Student: The target is a bacterial Pleckstrin homology domain-containing protein from Actinomycetes: MSTVTITADAIEVRLHAAEKAATLRGNLRVPRTAVSSVEVVEDALAATAGLRIGLGVPGHRKLGTWHSLHGKEFVDVRKGQSAVRIRLAGHQYDSLLLGVDDPQAIVRTLDA

The starting design is an 82-residue minibinder: HEDSEEKARLKAEIRRLMNELLEIAKKLGGEYVRNVKRFFYEAWYAAENGSPERLKKIIAILESVLKDLREFAEAAEKLRRQ

Modelled complex:
């Protein structure tokens, strides 16, 4: 499971070695100034759309990059887990969809 | 008139990129072929109903998908040959 850390300057998404291999992505560091919006997503497994490039277990976890006609999203979510969708400007990903233990805390921190 | 010729050229490029994506998906197997085909139907519908500017955006999206999928397929090939 990736971990999400919010600092004064950035949002950091750290991946374990197996996750980096499964997604072909390194850790992500996104400047907080790139954040355009944040919202809680209750059923994150249902919230993705488009072409998946990555590995996963259908119905249990989605991990990787989703391409759609609306943009490119990095996804790491599990069944039964609430998530946040963080929309970005000026970044290679147009959004991040991340399963977290306390999505409301993330929203409060990024809205501040 | 000139927009019609430009749109025809852009649609041809979209078809070329879609075919290239499908060839990579065939190498990966499994659900990738079905998923790429589904993506094709969405992209083609948008292209038939879109302006030349929208078609240029679709091409940029397809080029991004192609880059990511090619890299993924190459890595998967390398792992299989270990």
């Amino acid at each position: 499971m990736s971990t999400v850390t919010i600092t004064a300057d950035a949002i950091e998404v750290r991946l374990h070695a197996a996750e980096k291999a499964a997604t072909l992505r390194g850790n992500l560091r996104v400047p907080r100034t790139a954040v355009s919006s944040v919202e809680v997503v209750e059923d994150a497994l249902a919230a993705t759309a488009g072409l998946r490039i990555g590995l996963g277990v259908p119905g249990h976890r989605k991990l990787g990059t989703w391409h759609s006609l609306h943009g490119k999203e990095f996804v790491d979510v599990r069944k039964g887990q609430s998530a946040v969708r963080i929309r970005l400007a000026g970044h290679q990903y147009d959004s991040l969809l991340l399963g977290v233990d306390d999505p409301q805390a993330i929203v409060r921190t990024l809205d501040a | 008139h000139e927009d019609s010729e430009e749109k025809a050229r852009l649609k041809a490029e979209i078809r070329r990129l879609m075919n290239e994506l499908l060839e990579i998906a065939k190498k990966l197997g499994g659900e990738y072929v079905r998923n790429v085909k589904r993506f094709f139907y969405e992209a083609w519908y948008a292209a038939e109903n879109g302006s030349p500017e929208r078609l240029k955006k679709i091409i940029a999206i397809l080029e991004s998908v192609l880059k990511d999928l090619r890299e993924f397929a190459e890595a998967a090939e390398k792992l299989r040959r270990q």

How does it sit?

Tutor: Every structure and binding outcome here comes from computation, not experiment. I mark target residues as such; the rest are the binder's. On helix 2, E31 forms a salt bridge with target R52, Y32 hydrogen-bonds to the backbone of target G54, and V36 and F39 rest on target L51. On helix 3, V65 meets target H67, D68 pairs with target R25 and K72, and L69, F72 and A75 cover a patch around target I53 and L24.

Student: Should I expect V65G with F72Y to leave binding intact, or change it?

Tutor: Change it, for the better, by prediction. Y72 keeps the ring's packing on target L24, I53 and G54 and adds a hydrogen bond to the backbone of target A22. G65 largely withdraws from target H67, while L21 reaches target L51 and N35 bonds to the backbone of target G50 and R52. Removing bulk may let the helices settle closer, though either mutation could be responsible. This becomes the baseline.

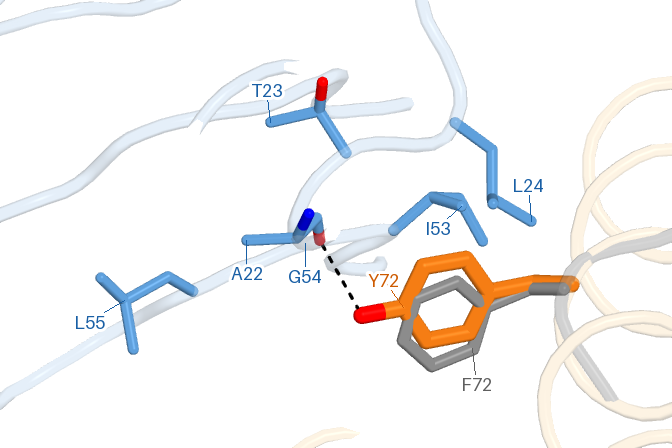
F72Y beside target A22, L24, I53 and G54, with the old side chain gray, the new one orange and target residues blue. In every panel, a dashed line is a polar contact in that particular model; only those that persist from model to model count as bonds in the text.

Student: Is the L21I, G65P variant a weaker or stronger partner?

Tutor: Far weaker, it appears from the model. P65 gains packing on target L51 and H67, but I21 only grazes target L51, where leucine sits firmly. Proline lacks a backbone amide hydrogen and probably distorts helix 3.

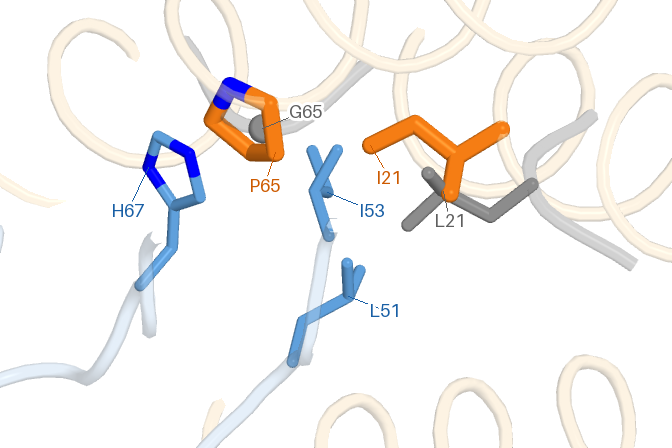
G65P and L21I near target L51, I53 and H67.

Student: Is binding preserved, improved, or reduced following F39T and S64N?

Tutor: Sharply reduced, in the prediction. F39 spans target G50, L51, S68 and L69, whereas threonine reaches only target L51. Position 64 skims target H67 either way, so the missing ring is the likelier cause.

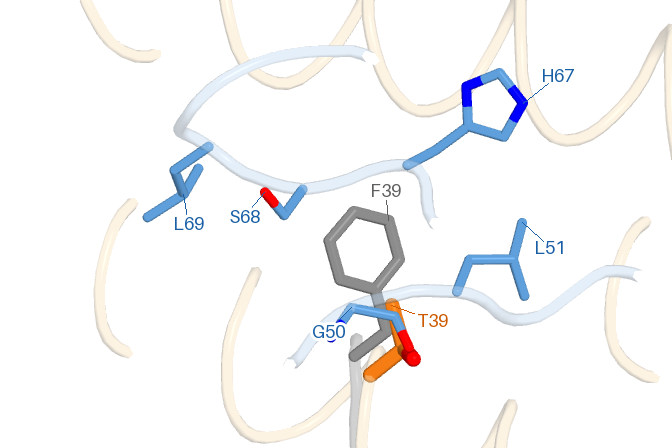
F39T facing target G50, L51, S68 and L69.

Student: Would the E31D, Y32H variant bind weaker than the baseline, or stronger?

Tutor: Stronger, the prediction says. E31 has only a glancing contact with target R52 in the baseline; the shorter D31 forms a salt bridge. H32 gives up tyrosine's bond to the backbone of target G54, so better charge pairing plausibly outweighs that loss. Both mutations carry forward.

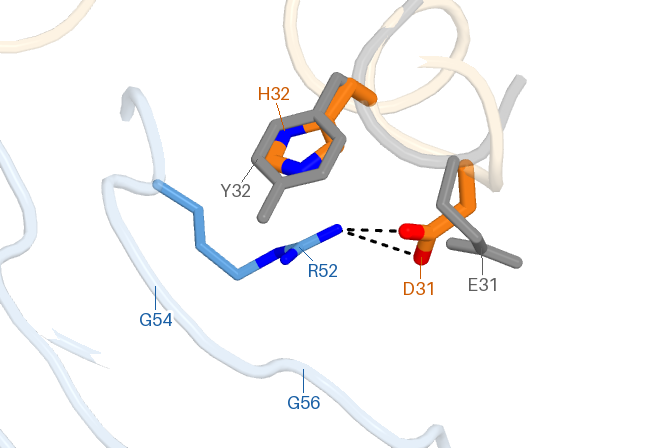
E31D and Y32H near target R52 and G54.

Student: Should I expect Y72F with A75G to change binding?

Tutor: Expect it to stay about the same. F72 loses the bond to target A22 but still covers target L24, I53 and G54, and G75 mostly lets go of target L24. The ring seems to matter more than its hydroxyl. The baseline stays.

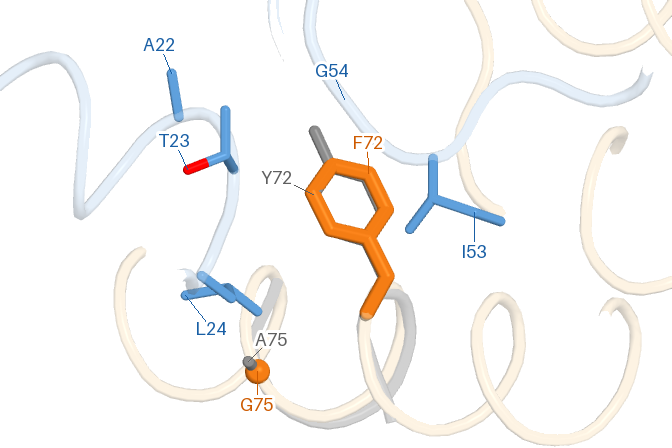
Y72F and A75G beside target A22, L24, I53 and G54.

Student: Is the V36L, L69V variant a weaker or stronger partner?

Tutor: Much weaker, as modelled. V69 keeps leucine's contact with target I53 and adds target L51, which position 36 still only brushes. However, N35 loses both backbone bonds and F39 leaves target L51, suggesting that these reshaped side chains shift helix 2.

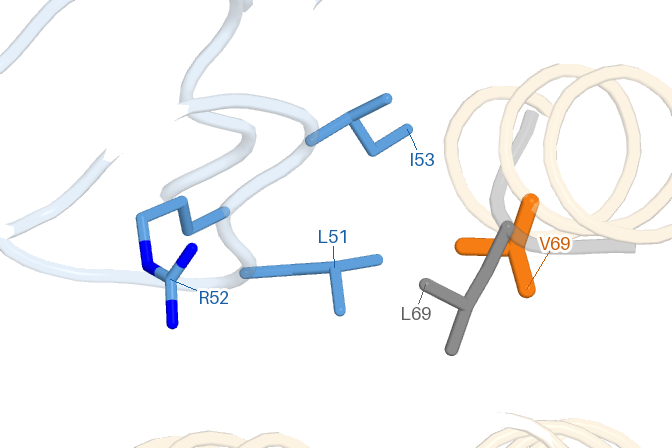
Binder L69V against target L51, R52 and I53.

Student: Is binding preserved, improved, or reduced following E42N and Y72E?

Tutor: Predicted binding is greatly reduced, and the variant has no reliable placement from which to read contacts. In the baseline E42 is peripheral, while Y72 lies on target L24 and I53. A carboxylate would probably suit that greasy patch poorly.

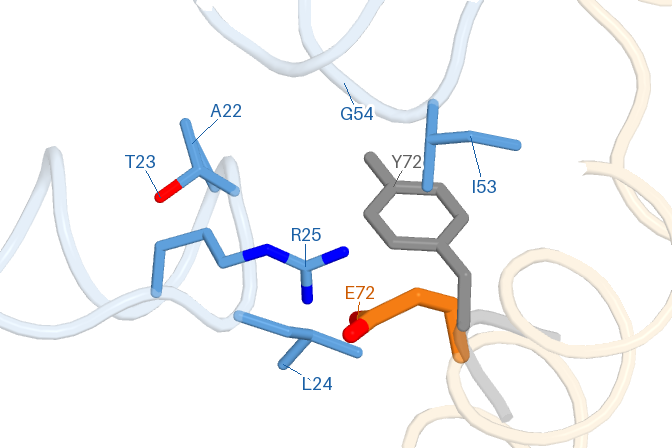
Y72E laid onto the earlier design's pose, near target A22, L24, I53 and G54.

Student: Would F39W with R54E bind weaker than the baseline, or stronger?

Tutor: Weaker, by prediction. W39 covers the same target residues as phenylalanine, and E54 loses only arginine's faint touch on target L69. The contacts don't explain the drop.

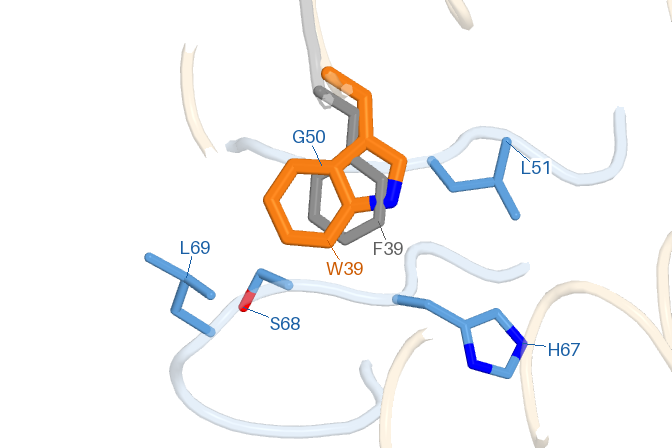
F39W facing target G50, L51, S68 and L69.

Student: Should I expect F39N with D68E to leave binding intact?

Tutor: Expect a large change for the worse, with no trustworthy pose. Asparagine cannot supply F39's broad nonpolar face. D68 bridges target R25 and K72 and hydrogen-bonds to target H67, an arrangement that a longer acid might not fit. Either mutation could be to blame.

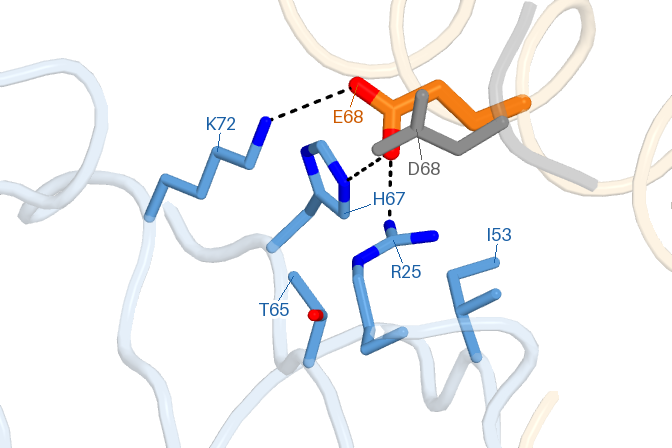
D68E among target R25, I53, H67 and K72.

Student: Is the I58M, S64Y variant a weaker or stronger partner?

Tutor: Far weaker, the model suggests. Before and after, position 58 merely skims target L69, and 64 skims target H67. Elsewhere, F39 loses target S68 and L69, and N35 its bond to target G50, so the larger or longer side chains may act indirectly.

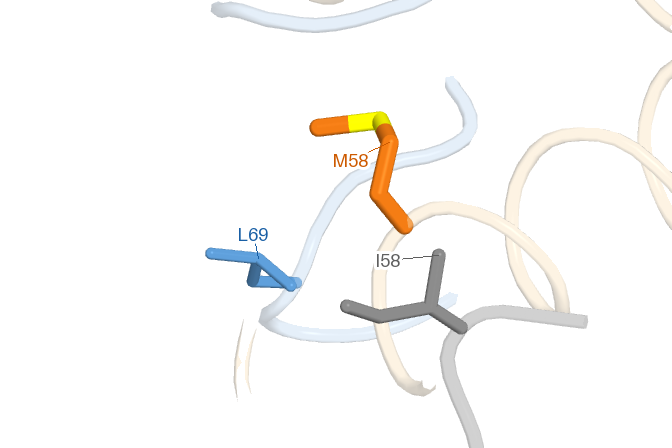
I58M beside target L69.

Student: Is binding preserved, improved, or reduced following L69T and Y72L?

Tutor: Heavily reduced, as computed, and no dependable pose emerges. Both original residues lie against target I53. Making one smaller and polar while removing the other's ring probably undermines that hydrophobic contact.

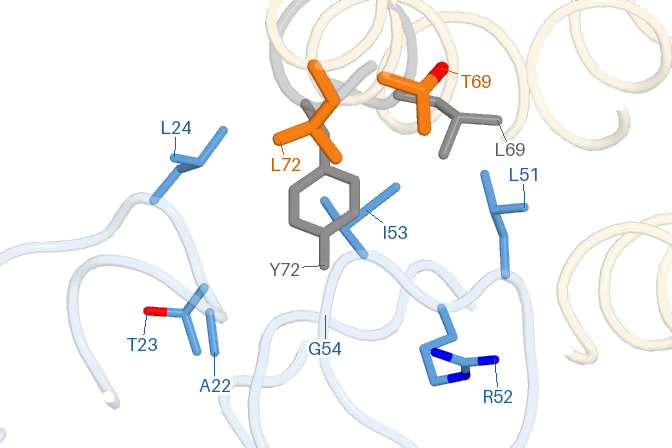
Y72L and L69T laid onto the earlier design's pose, near target L24, I53 and G54.

Student: Would N35S with G65I bind weaker than the baseline, or stronger?

Tutor: Weaker is the prediction. S35 keeps the backbone bond to target R52 but loses the one to target G50. I65 presses on target L51 and H67, yet L21, F39 and I61 each lose a contact, as though bulk at 65 props the surfaces apart.

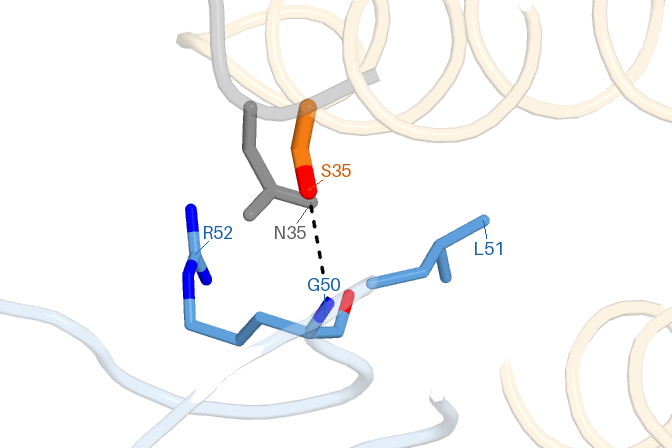
N35S alongside target G50, L51 and R52.

Student: Should I expect N35T with G65F to change binding?

Tutor: Yes, much for the worse in the model. T35 touches target L51 but makes neither backbone bond. F65 lies on target L51 and H67, while L21 loses target L51, F39 loses target G50 and Y72 its bond to target A22. Again, filling position 65 may displace more useful contacts.

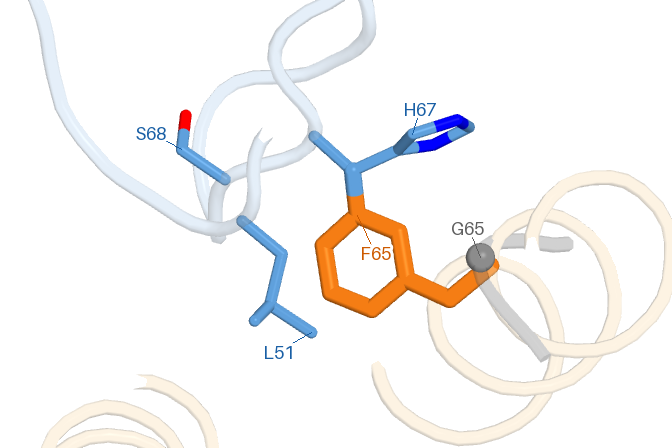
G65F against target L51, H67 and S68.

Student: Is the L62A, S64A variant a weaker or stronger partner?

Tutor: Stronger, it appears from the prediction. Position 62 has no lasting target contact either way, and 64 still just brushes target H67. H32 now bonds to and rests on target R52, and V36 regains target L51, though N35 loses its backbone bonds and F39 leaves target G50. Alanine favors helices, so the gain may come indirectly through the binder's shape. This is the new baseline.

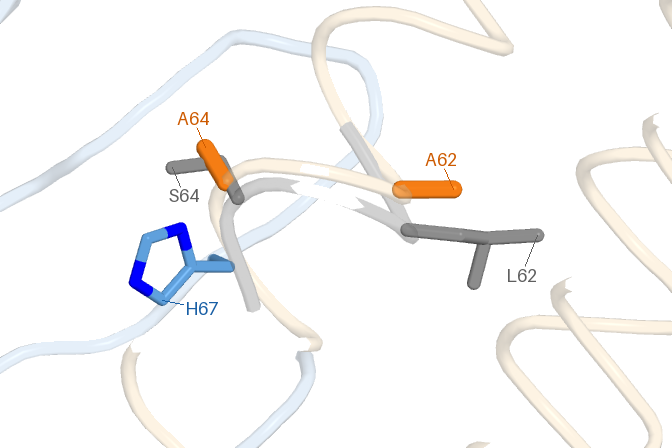
S64A and L62A with target H67.

Student: Is binding preserved, improved, or reduced following R54F and I58V?

Tutor: Greatly reduced, by prediction. I58 packs against target L69 in this baseline; V58 lets go, and F54 and K57 take up that residue instead. H32 loses target R52 and F39 loses target S68, so the new packing may tilt the binder unfavorably.

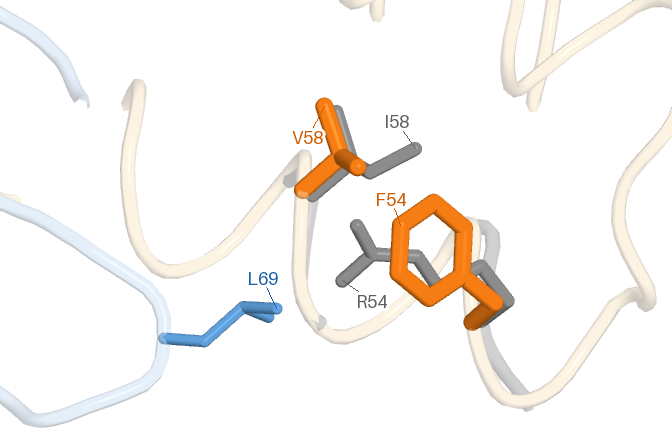
R54F and I58V near target L69, with the old binder laid onto the new pose.

Student: Would N19R with V36A bind weaker than the baseline, or stronger?

Tutor: Probably neither; they are predicted to be roughly equal. Position 19 stays out of steady contact, and A36 keeps only a trace of valine's contact with target L51, which therefore seems dispensable. Neither mutation is kept.

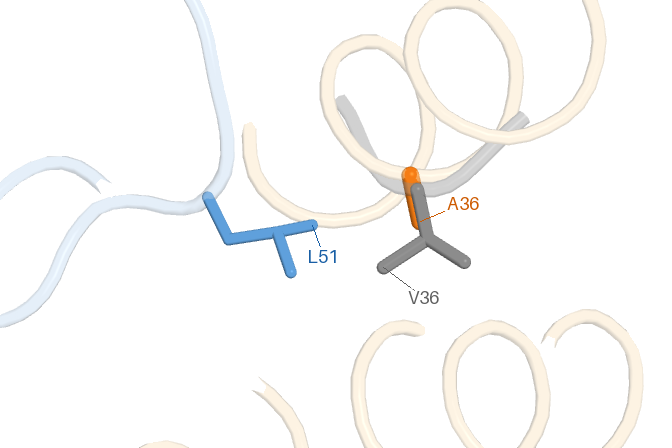
V36A beside target L51.

Student: Which design comes out best?

Tutor: The one carrying E31D, Y32H, L62A, S64A, V65G and F72Y, with a confidently modelled interface and far better predicted binding than the start: HEDSEEKARLKAEIRRLMNELLEIAKKLGGDHVRNVKRFFYEAWYAAENGSPERLKKIIAIAEAGLKDLREYAEAAEKLRRQ

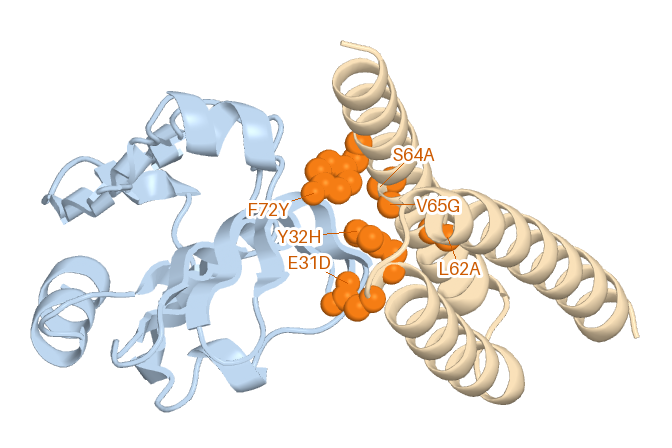
The final complex, with the target pale blue, the binder pale orange and side chains that differ from the start as orange spheres.

Student: What does this target want from a binder?

Tutor: The predictions favor phenylalanine at 39 across target L51, S68 and L69, tyrosine or phenylalanine at 72 over target L24, I53 and G54, and leucine at 69 against target I53. L21 adds packing on target L51, as I58 and I61 do on target L69. Short acids at 31 and 68 meet target R52 and R25, with H32 also holding target R52 and D68 bonding to target H67. Small residues are favored at 62, 64 and 65.

Because the mutations come in pairs, each preference is an inference. The variants argue against bulk or proline at 65, larger residues at 64, polar replacements for the rings at 39 and 72, and beta-branched residues at binder position 69.